# Fitting a minibinder to a cyanobacterial acetyltransferase

How can a small helical protein cover a surface where aromatic rings lie among charged and hydrogen-bonding groups? Burying the rings is favorable, but polar groups stripped of water need new partners. This problem was posed by a site on ribosomal-protein-alanine acetyltransferase from Cyanophyceae.

Target sequence: MANLPENYQLRLGKTSDRYLLINFLTRTYEEFFPEQKNLSHLADTVRQFFGLDTPLWIVEEQQKAIACLWMGSAVDQVTGDRYGHIFLIYVDPQHRRQGIASALIDRAKDWAKSRGQTRIGLQVFINNDNALNLYQNLGFQTRSLLMWKNI

Starting 68-residue binder: SEKELLKEFKAKMRAKAEEIKTDPGVDINKIFNEAMKLYFEYESKLKDPENKELLKEIFQVYMFGFLV

Structure prediction before any mutation:
Amino acid sequence: MANLPENYQLRLGKTSDRYLLINFLTRTYEEFFPEQKNLSHLADTVRQFFGLDTPLWIVEEQQKAIACLWMGSAVDQVTGDRYGHIFLIYVDPQHRRQGIASALIDRAKDWAKSRGQTRIGLQVFINNDNALNLYQNLGFQTRSLLMWKNI
Amino acid sequence: SEKELLKEFKAKMRAKAEEIKTDPGVDINKIFNEAMKLYFEYESKLKDPENKELLKEIFQVYMFGFLV
Repeated sequence: MANLPENYQLRLGKTSDRYLLINFLTRTYEEFFPEQKNLSHLADTVRQFFGLDTPLWIVEEQQKAIACLWMGSAVDQVTGDRYGHIFLIYVDPQHRRQGIASALIDRAKDWAKSRGQTRIGLQVFINNDNALNLYQNLGFQTRSLLMWKNI
Repeated sequence: SEKELLKEFKAKMRAKAEEIKTDPGVDINKIFNEAMKLYFEYESKLKDPENKELLKEIFQVYMFGFLV
């Protein structure tokens, strides 16, 4: 059934939406890397890599963009199979816990299926308990861990 | 071979991603610019369009993967 409340509208992003993607990336980086003062690489990244093969979906409320999904194809290094990789899901804090992230993940699944892919994947910081709980409840399983040791 | 170039590039992108994820004092802008420079360097060495696409996919996975 519909996962997105009726006051929200989902649309495919266009080239003219580059500024929205940069803004959502910037907000995400500011939340997770607050000590980083120069984020100019985000604009360069979007200009280089955002395109038809890396779709952007935007969620709007009353014509205001409040969430997005940005993704593309990737190759699983274990199997060699292509899968759909989620680069970003961002939801404006005022609109969180309305099922928007779940609806965007359903869109990501549909996109991957349309390309003949049977998996979607993402990376999340282990300290992000809310995201981990969401993804575990949606059936994501840990693929690998990056570990470090201070010396 | 182009297969070896992709393998080398993957190892370098993994190393860049590890710097970002494991060192809270790292300058992320600098690491991204270094990774982008490597991307264009390796892209220029590849001739097969499918391998150029794989190069782009490798870069995206290792360098874009942050979620809220």

All structures and binding effects described here were predicted rather than measured. Each variant was built on and compared with the template, meaning the best design up to that point.

## 1. Binder positions 53 and 56

With isoleucine in place of Glu53 and tyrosine in place of Lys56, the binder was predicted to bind far less strongly. In the template's third helix, Glu53 sat near the like-charged target Asp53, while Lys56 formed a salt bridge with that aspartate and lay against target Phe49. The variant had no reliable modelled placement. Losing the lysine may have outweighed any relief of repulsion, but the two effects were not separated.

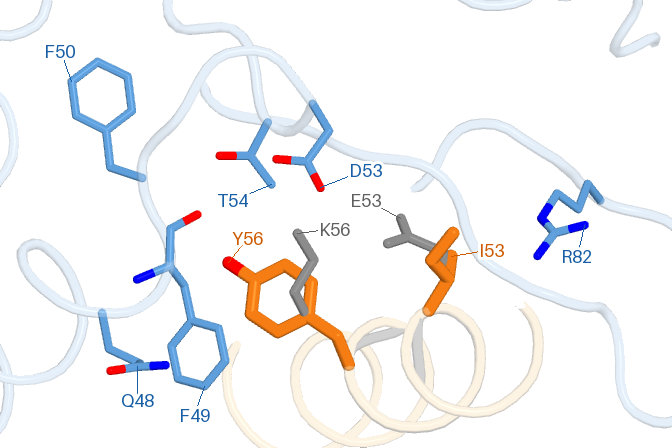
Binder Ile53 and Tyr56 on the template's pose near target Phe49, Asp53 and Arg82, with old side chains gray, new ones orange and target residues blue. In every panel, a dashed line is a polar contact in that particular model; the text goes by what most predictions agree on, which may be fewer bonds.

## 2. Binder position 56

Incorporating leucine in place of Lys56 sharply reduced predicted affinity. No dependable complex emerged. Leucine could in principle cover target Phe49, but it offers target Asp53 no charge, suggesting that hydrocarbon alone was insufficient here.

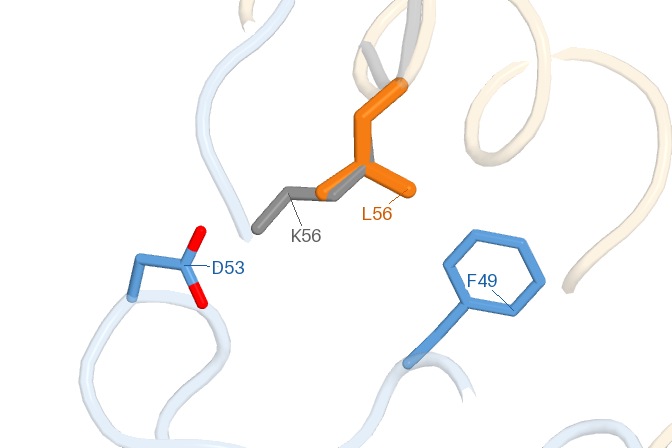
Leucine in place of binder Lys56, on the template's pose beside target Phe49 and Asp53.

## 3. Binder position 64

Glycine in place of Phe64 was a strongly affinity-reducing substitution in the model. The original ring, in the loop after the third helix, nestled among target Thr45, Phe49, Trp70 and Phe87. The variant's position was uncertain, but glycine presumably left this pocket empty and loosened the loop.

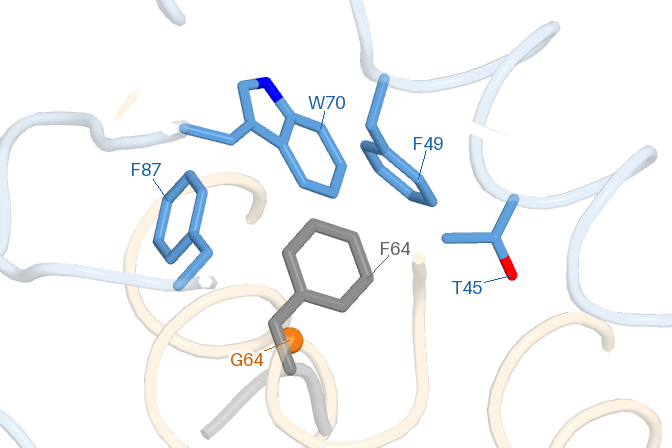
Glycine in place of binder Phe64, on the template's pose among target Thr45, Phe49, Trp70 and Phe87.

## 4. Binder position 57

As for leucine in place of Glu57, predicted binding ended up far worse. This third-helix glutamate had touched target Ser73 and paired with target Arg82. The variant could not be placed with confidence, plausibly because leucine cannot form that salt bridge.

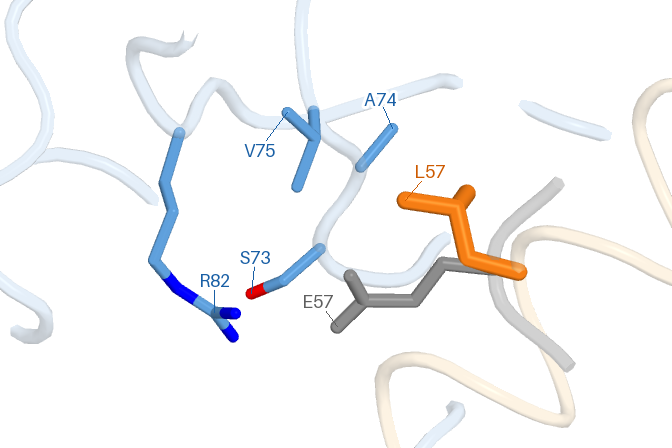
Leucine in place of binder Glu57, near target Ser73, Ala74, Val75 and Arg82.

## 5. Binder position 64

Given tyrosine in place of Phe64, the binder was expected to bind much less strongly. Its bound arrangement was unresolved. Tyrosine keeps the ring but adds a hydroxyl, which may have lacked room or a hydrogen-bond partner among target Phe49, Trp70 and Phe87.

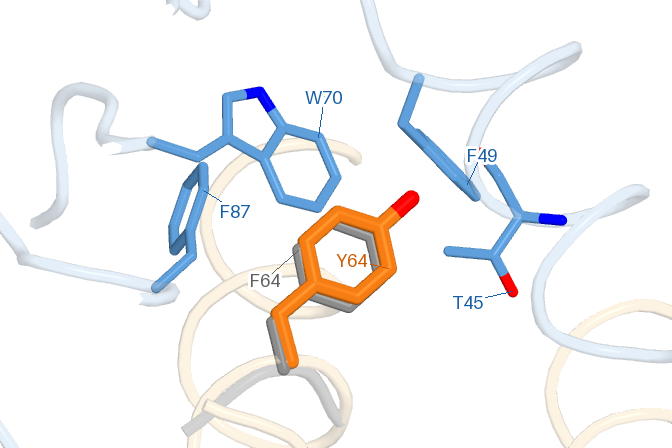
Tyrosine in place of binder Phe64, on the template's pose among target Thr45, Phe49, Trp70 and Phe87.

## 6. Binder position 29

Introducing methionine in place of Asn29 greatly reduced computed affinity. From the second helix, asparagine had contacted target Asn38 and hydrogen-bonded to target Ser40 and His41. Methionine is a poor hydrogen bonder, which may explain why no convincing complex was found.

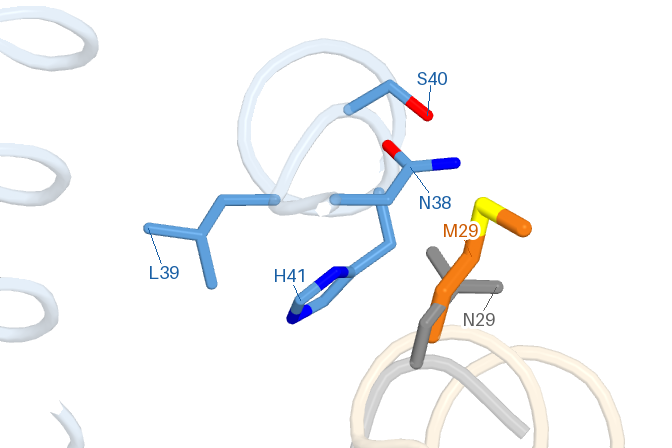
Methionine in place of binder Asn29, near target Asn38, Ser40 and His41.

## 7. Binder position 60

Aspartate in place of Gln60 was predicted to be a strongly affinity-reducing change. The third-helix glutamine had rested against target Phe49 and Phe87. The new contacts could not be established, but a shorter, charged side chain would probably be costly to bury beside these rings.

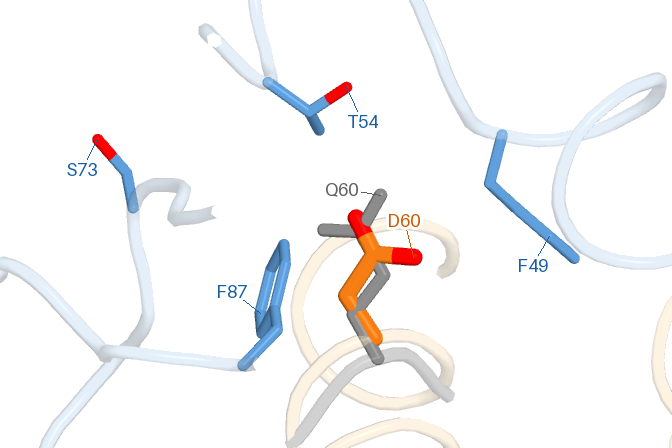
Aspartate in place of binder Gln60, on the template's pose near target Phe49 and Phe87.

## 8. Binder position 59

With aspartate in place of Phe59, modelled binding came out far worse. This third-helix ring had helped cover target Phe49, and the variant had no trustworthy placement. As at position 60, a carboxylate seemed poorly suited to an aromatic surface.

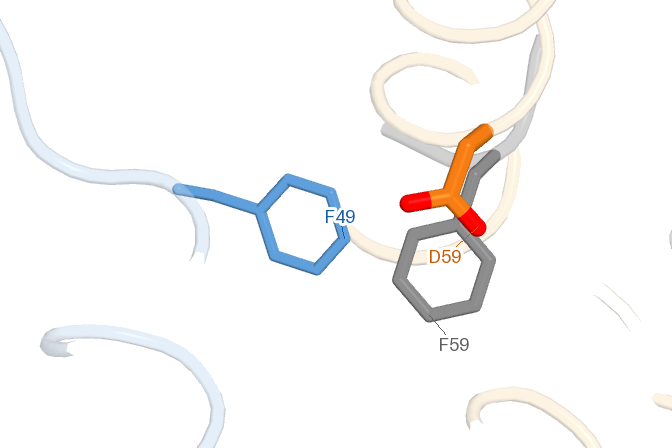
Aspartate in place of binder Phe59, on the template's pose beside target Phe49.

## 9. Binder positions 66 and 67

With isoleucine in place of Phe66 and tyrosine in place of Leu67, the binder was predicted to bind about as strongly as before. In its tail, position 66 exchanged target Phe125 for target Ile86, Leu122 and Gln123. Whereas Leu67 had only grazed the surface, Tyr67 lay against target Thr28, Tyr29, Phe32 and Phe125.

Elsewhere, binder Lys56 lost its salt bridge to target Asp53, perhaps offsetting the added packing. The starting design remained the template.

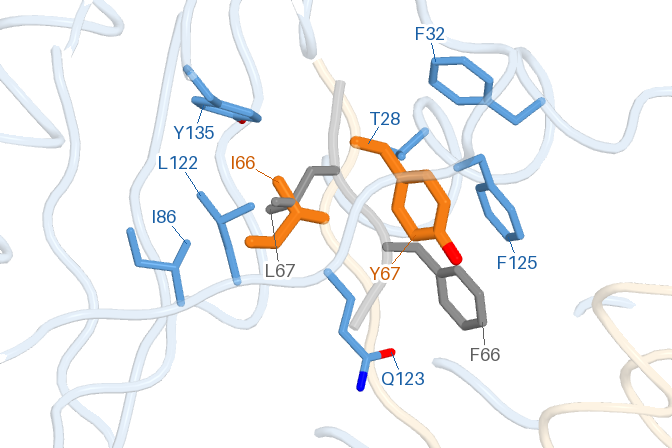
Isoleucine and tyrosine in place of binder Phe66 and Leu67, near target Thr28, Phe32, Ile86, Leu122 and Phe125.

## 10. Binder position 32

Incorporating asparagine in place of the binder's Phe32 steeply lowered predicted affinity. This second-helix ring had leaned on target His41. The variant's contacts were uncertain, but a small amide probably could not replace the ring's broad face.

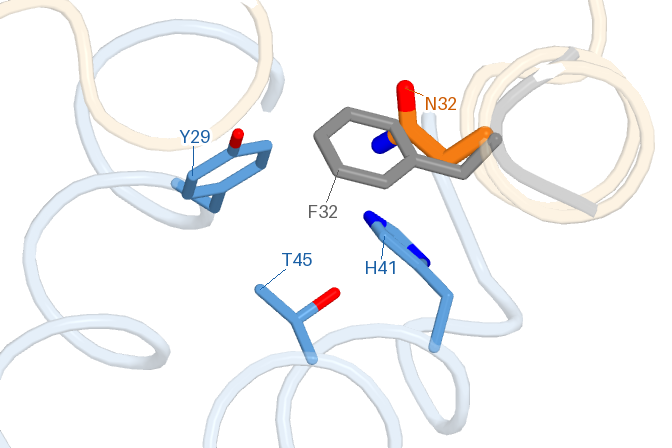
Asparagine in place of binder Phe32, on the template's pose near target Tyr29, His41 and Thr45.

## 11. Binder position 56

Aspartate in place of Lys56 was computed to be strongly affinity-reducing. No reliable complex resulted. Charge reversal would turn attraction to target Asp53 into repulsion, and the short side chain would cover less of target Phe49. Like leucine and tyrosine, aspartate lacks lysine's combination of flexible reach and positive charge.

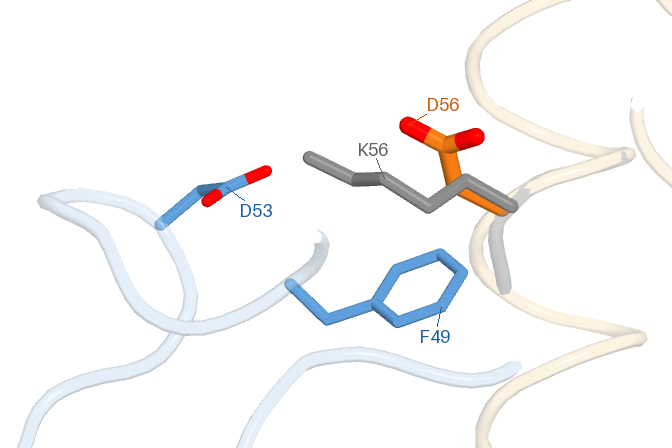
Aspartate in place of binder Lys56, on the template's pose beside target Phe49 and Asp53.

## 12. Binder position 67

As for arginine in place of Leu67, expected binding was far worse. Leucine had only brushed its mostly nonpolar neighbors, including target Phe32, Phe87, Leu88 and Ile89. The variant could not be positioned reliably. Since tyrosine had been accommodated alongside Ile66, charge seemed a likelier obstacle than bulk.

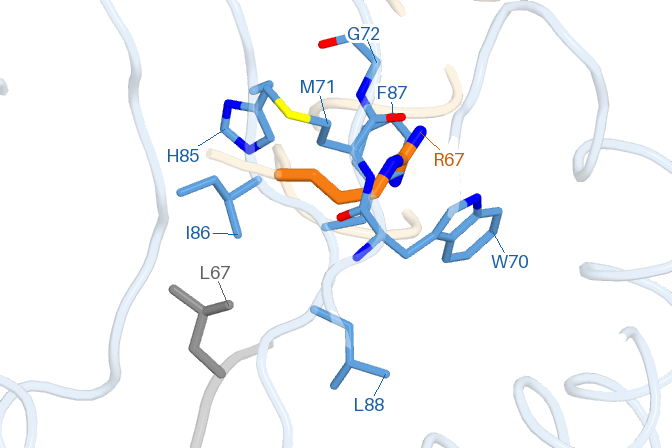
Arginine in place of binder Leu67, on the template's pose near target Trp70, His85, Phe87 and Leu88.

## 13. Binder positions 26 and 53

With alanine in place of Val26 and proline in place of Glu53, the binder was predicted to bind more strongly. Loop position 26 kept its backbone hydrogen bond to target Gln36. Pro53 made no lasting contact, but the negative charge beside target Asp53 was gone. In the tail, binder Leu67 gained contact with target Phe33, and binder Val68 with target Leu122.

Relief of repulsion was a plausible cause, although neither substitution was tested alone. Both were carried into the new template.

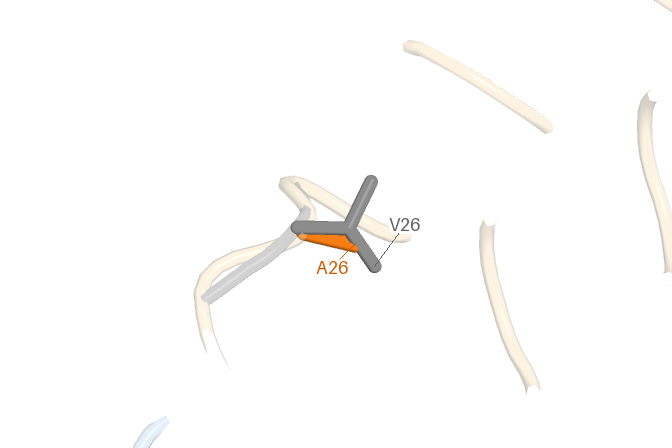
Alanine in place of binder Val26, with no target residue near enough to draw.

## 14. Binder position 10

Introducing arginine in place of Lys10 boosted predicted affinity. In the template, this first-helix lysine simply touched target Gln77. Arginine kept that contact and added a hydrogen bond, probably helped by its longer reach and multiple donors. This variant became the template.

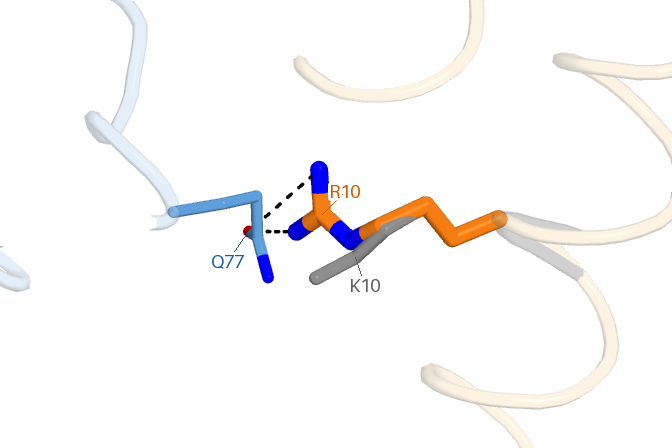
Arginine in place of binder Lys10, beside target Gln77.

## 15. Binder position 53

Glutamine in place of Pro53 was an affinity-enhancing substitution in the model. Where proline had lacked a steady partner, glutamine hydrogen-bonded to target Asp53. Its neutral amide apparently offered the original glutamate's reach without the repulsion. A hydrogen bond also appeared between the backbones of binder Leu67 and target Phe87. Gln53 joined the template.

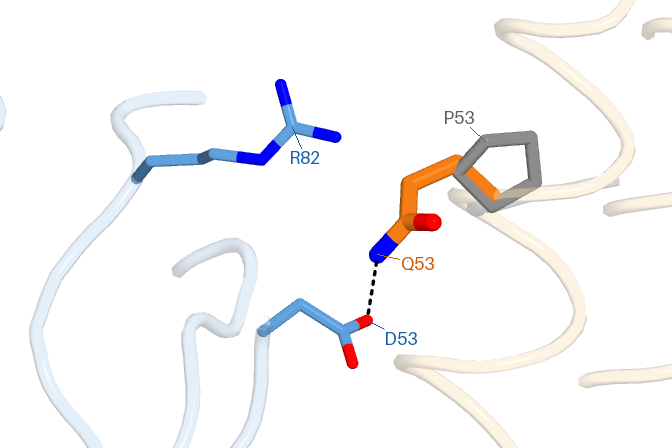
Glutamine in place of binder Pro53, near target Asp53 and Arg82.

## 16. Binder positions 22 and 29

With serine in place of Thr22 and aspartate in place of Asn29, predicted binding ended up far worse. Ser22, in the first helix, preserved the contact with target Trp148. Asp29 kept the template's hydrogen bonds to target Asn38 and Ser40 and added bonds to target His41, including its backbone.

However, binder Ile20 lost contact with target Phe33, binder Phe66 left target Gln123, and binder Gly65 lost its backbone hydrogen bond to target His85. These losses may have outweighed the local gains, though neither substitution could be singled out. The template was kept.

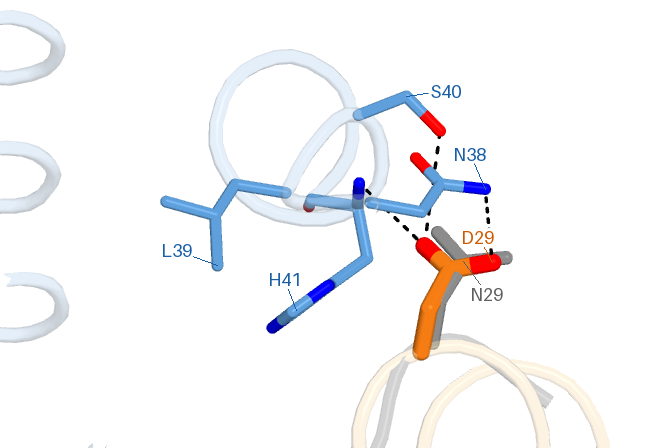
Aspartate in place of binder Asn29, near target Asn38, Ser40 and His41.

## 17. Binder positions 29 and 64

Given aspartate in place of Asn29 and leucine in place of Phe64, the binder was expected to bind less strongly. Asp29 again added hydrogen bonds to target His41. Leu64 retained target Thr45, Trp70 and Phe87 but no longer reached target Phe49. The tail also loosened: binder Phe66 left target Phe125, binder Val68 left target Val124, and binder Leu67 lost its backbone bond to target Phe87.

Poorer pocket filling may have contributed, as may the cost of burying Asp29's charge. Neither substitution was retained.

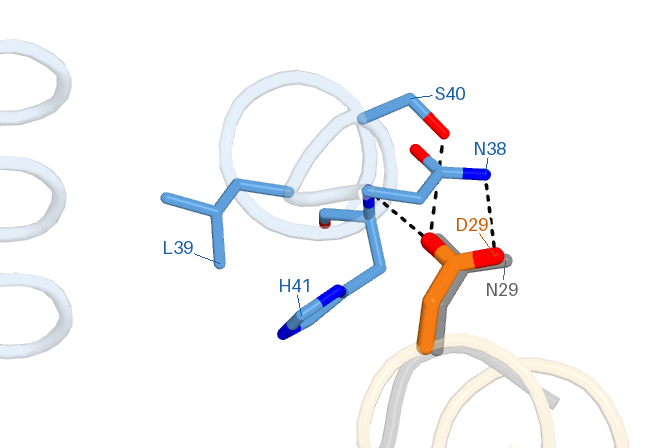
Aspartate in place of binder Asn29, with target Asn38, Leu39, Ser40 and His41.

## What the predictions favored

Variant 15 was the best design overall. It carried Arg10, Ala26 and Gln53 and was predicted to bind far better than the start.

Final sequence: SEKELLKEFRAKMRAKAEEIKTDPGADINKIFNEAMKLYFEYESKLKDPENKQLLKEIFQVYMFGFLV

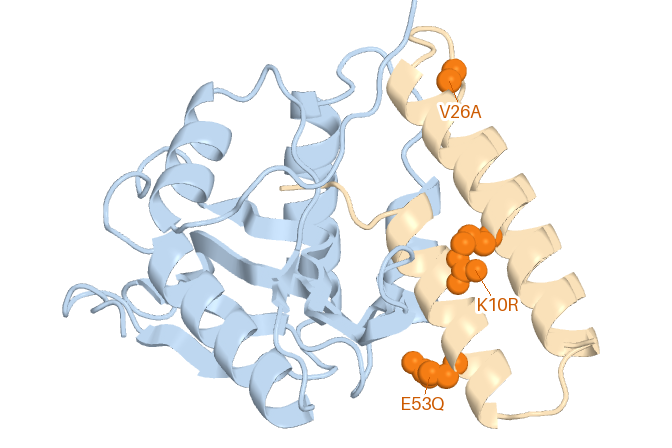
The final complex, with the target pale blue, the binder pale orange and side chains that differ from the start as orange spheres.

The predictions favored an uncharged center: binder Phe64 in the pocket of target Thr45, Phe49, Trp70 and Phe87, supported by binder Phe59 and Gln60. They also favored a ring at binder position 32 against target His41, and a hydrophobic tail whose Leu67 backbone bonded to target Phe87 and Ile89.

Around this center, they favored matched polar partners. Binder Lys56 and neutral Gln53 faced target Asp53, binder Glu57 paired with target Arg82, binder Arg10 reached target Gln77, and binder Asn29 bonded to target Asn38 and Ser40.

The binder substitutions they disfavored were glycine or tyrosine at 64, aspartate at 59 or 60, arginine at 67, asparagine at 32, methionine at 29, and loss of the original charge at 56 or 57. Acidic side chains at 53 and 29 also looked unfavorable, although that evidence came from paired substitutions.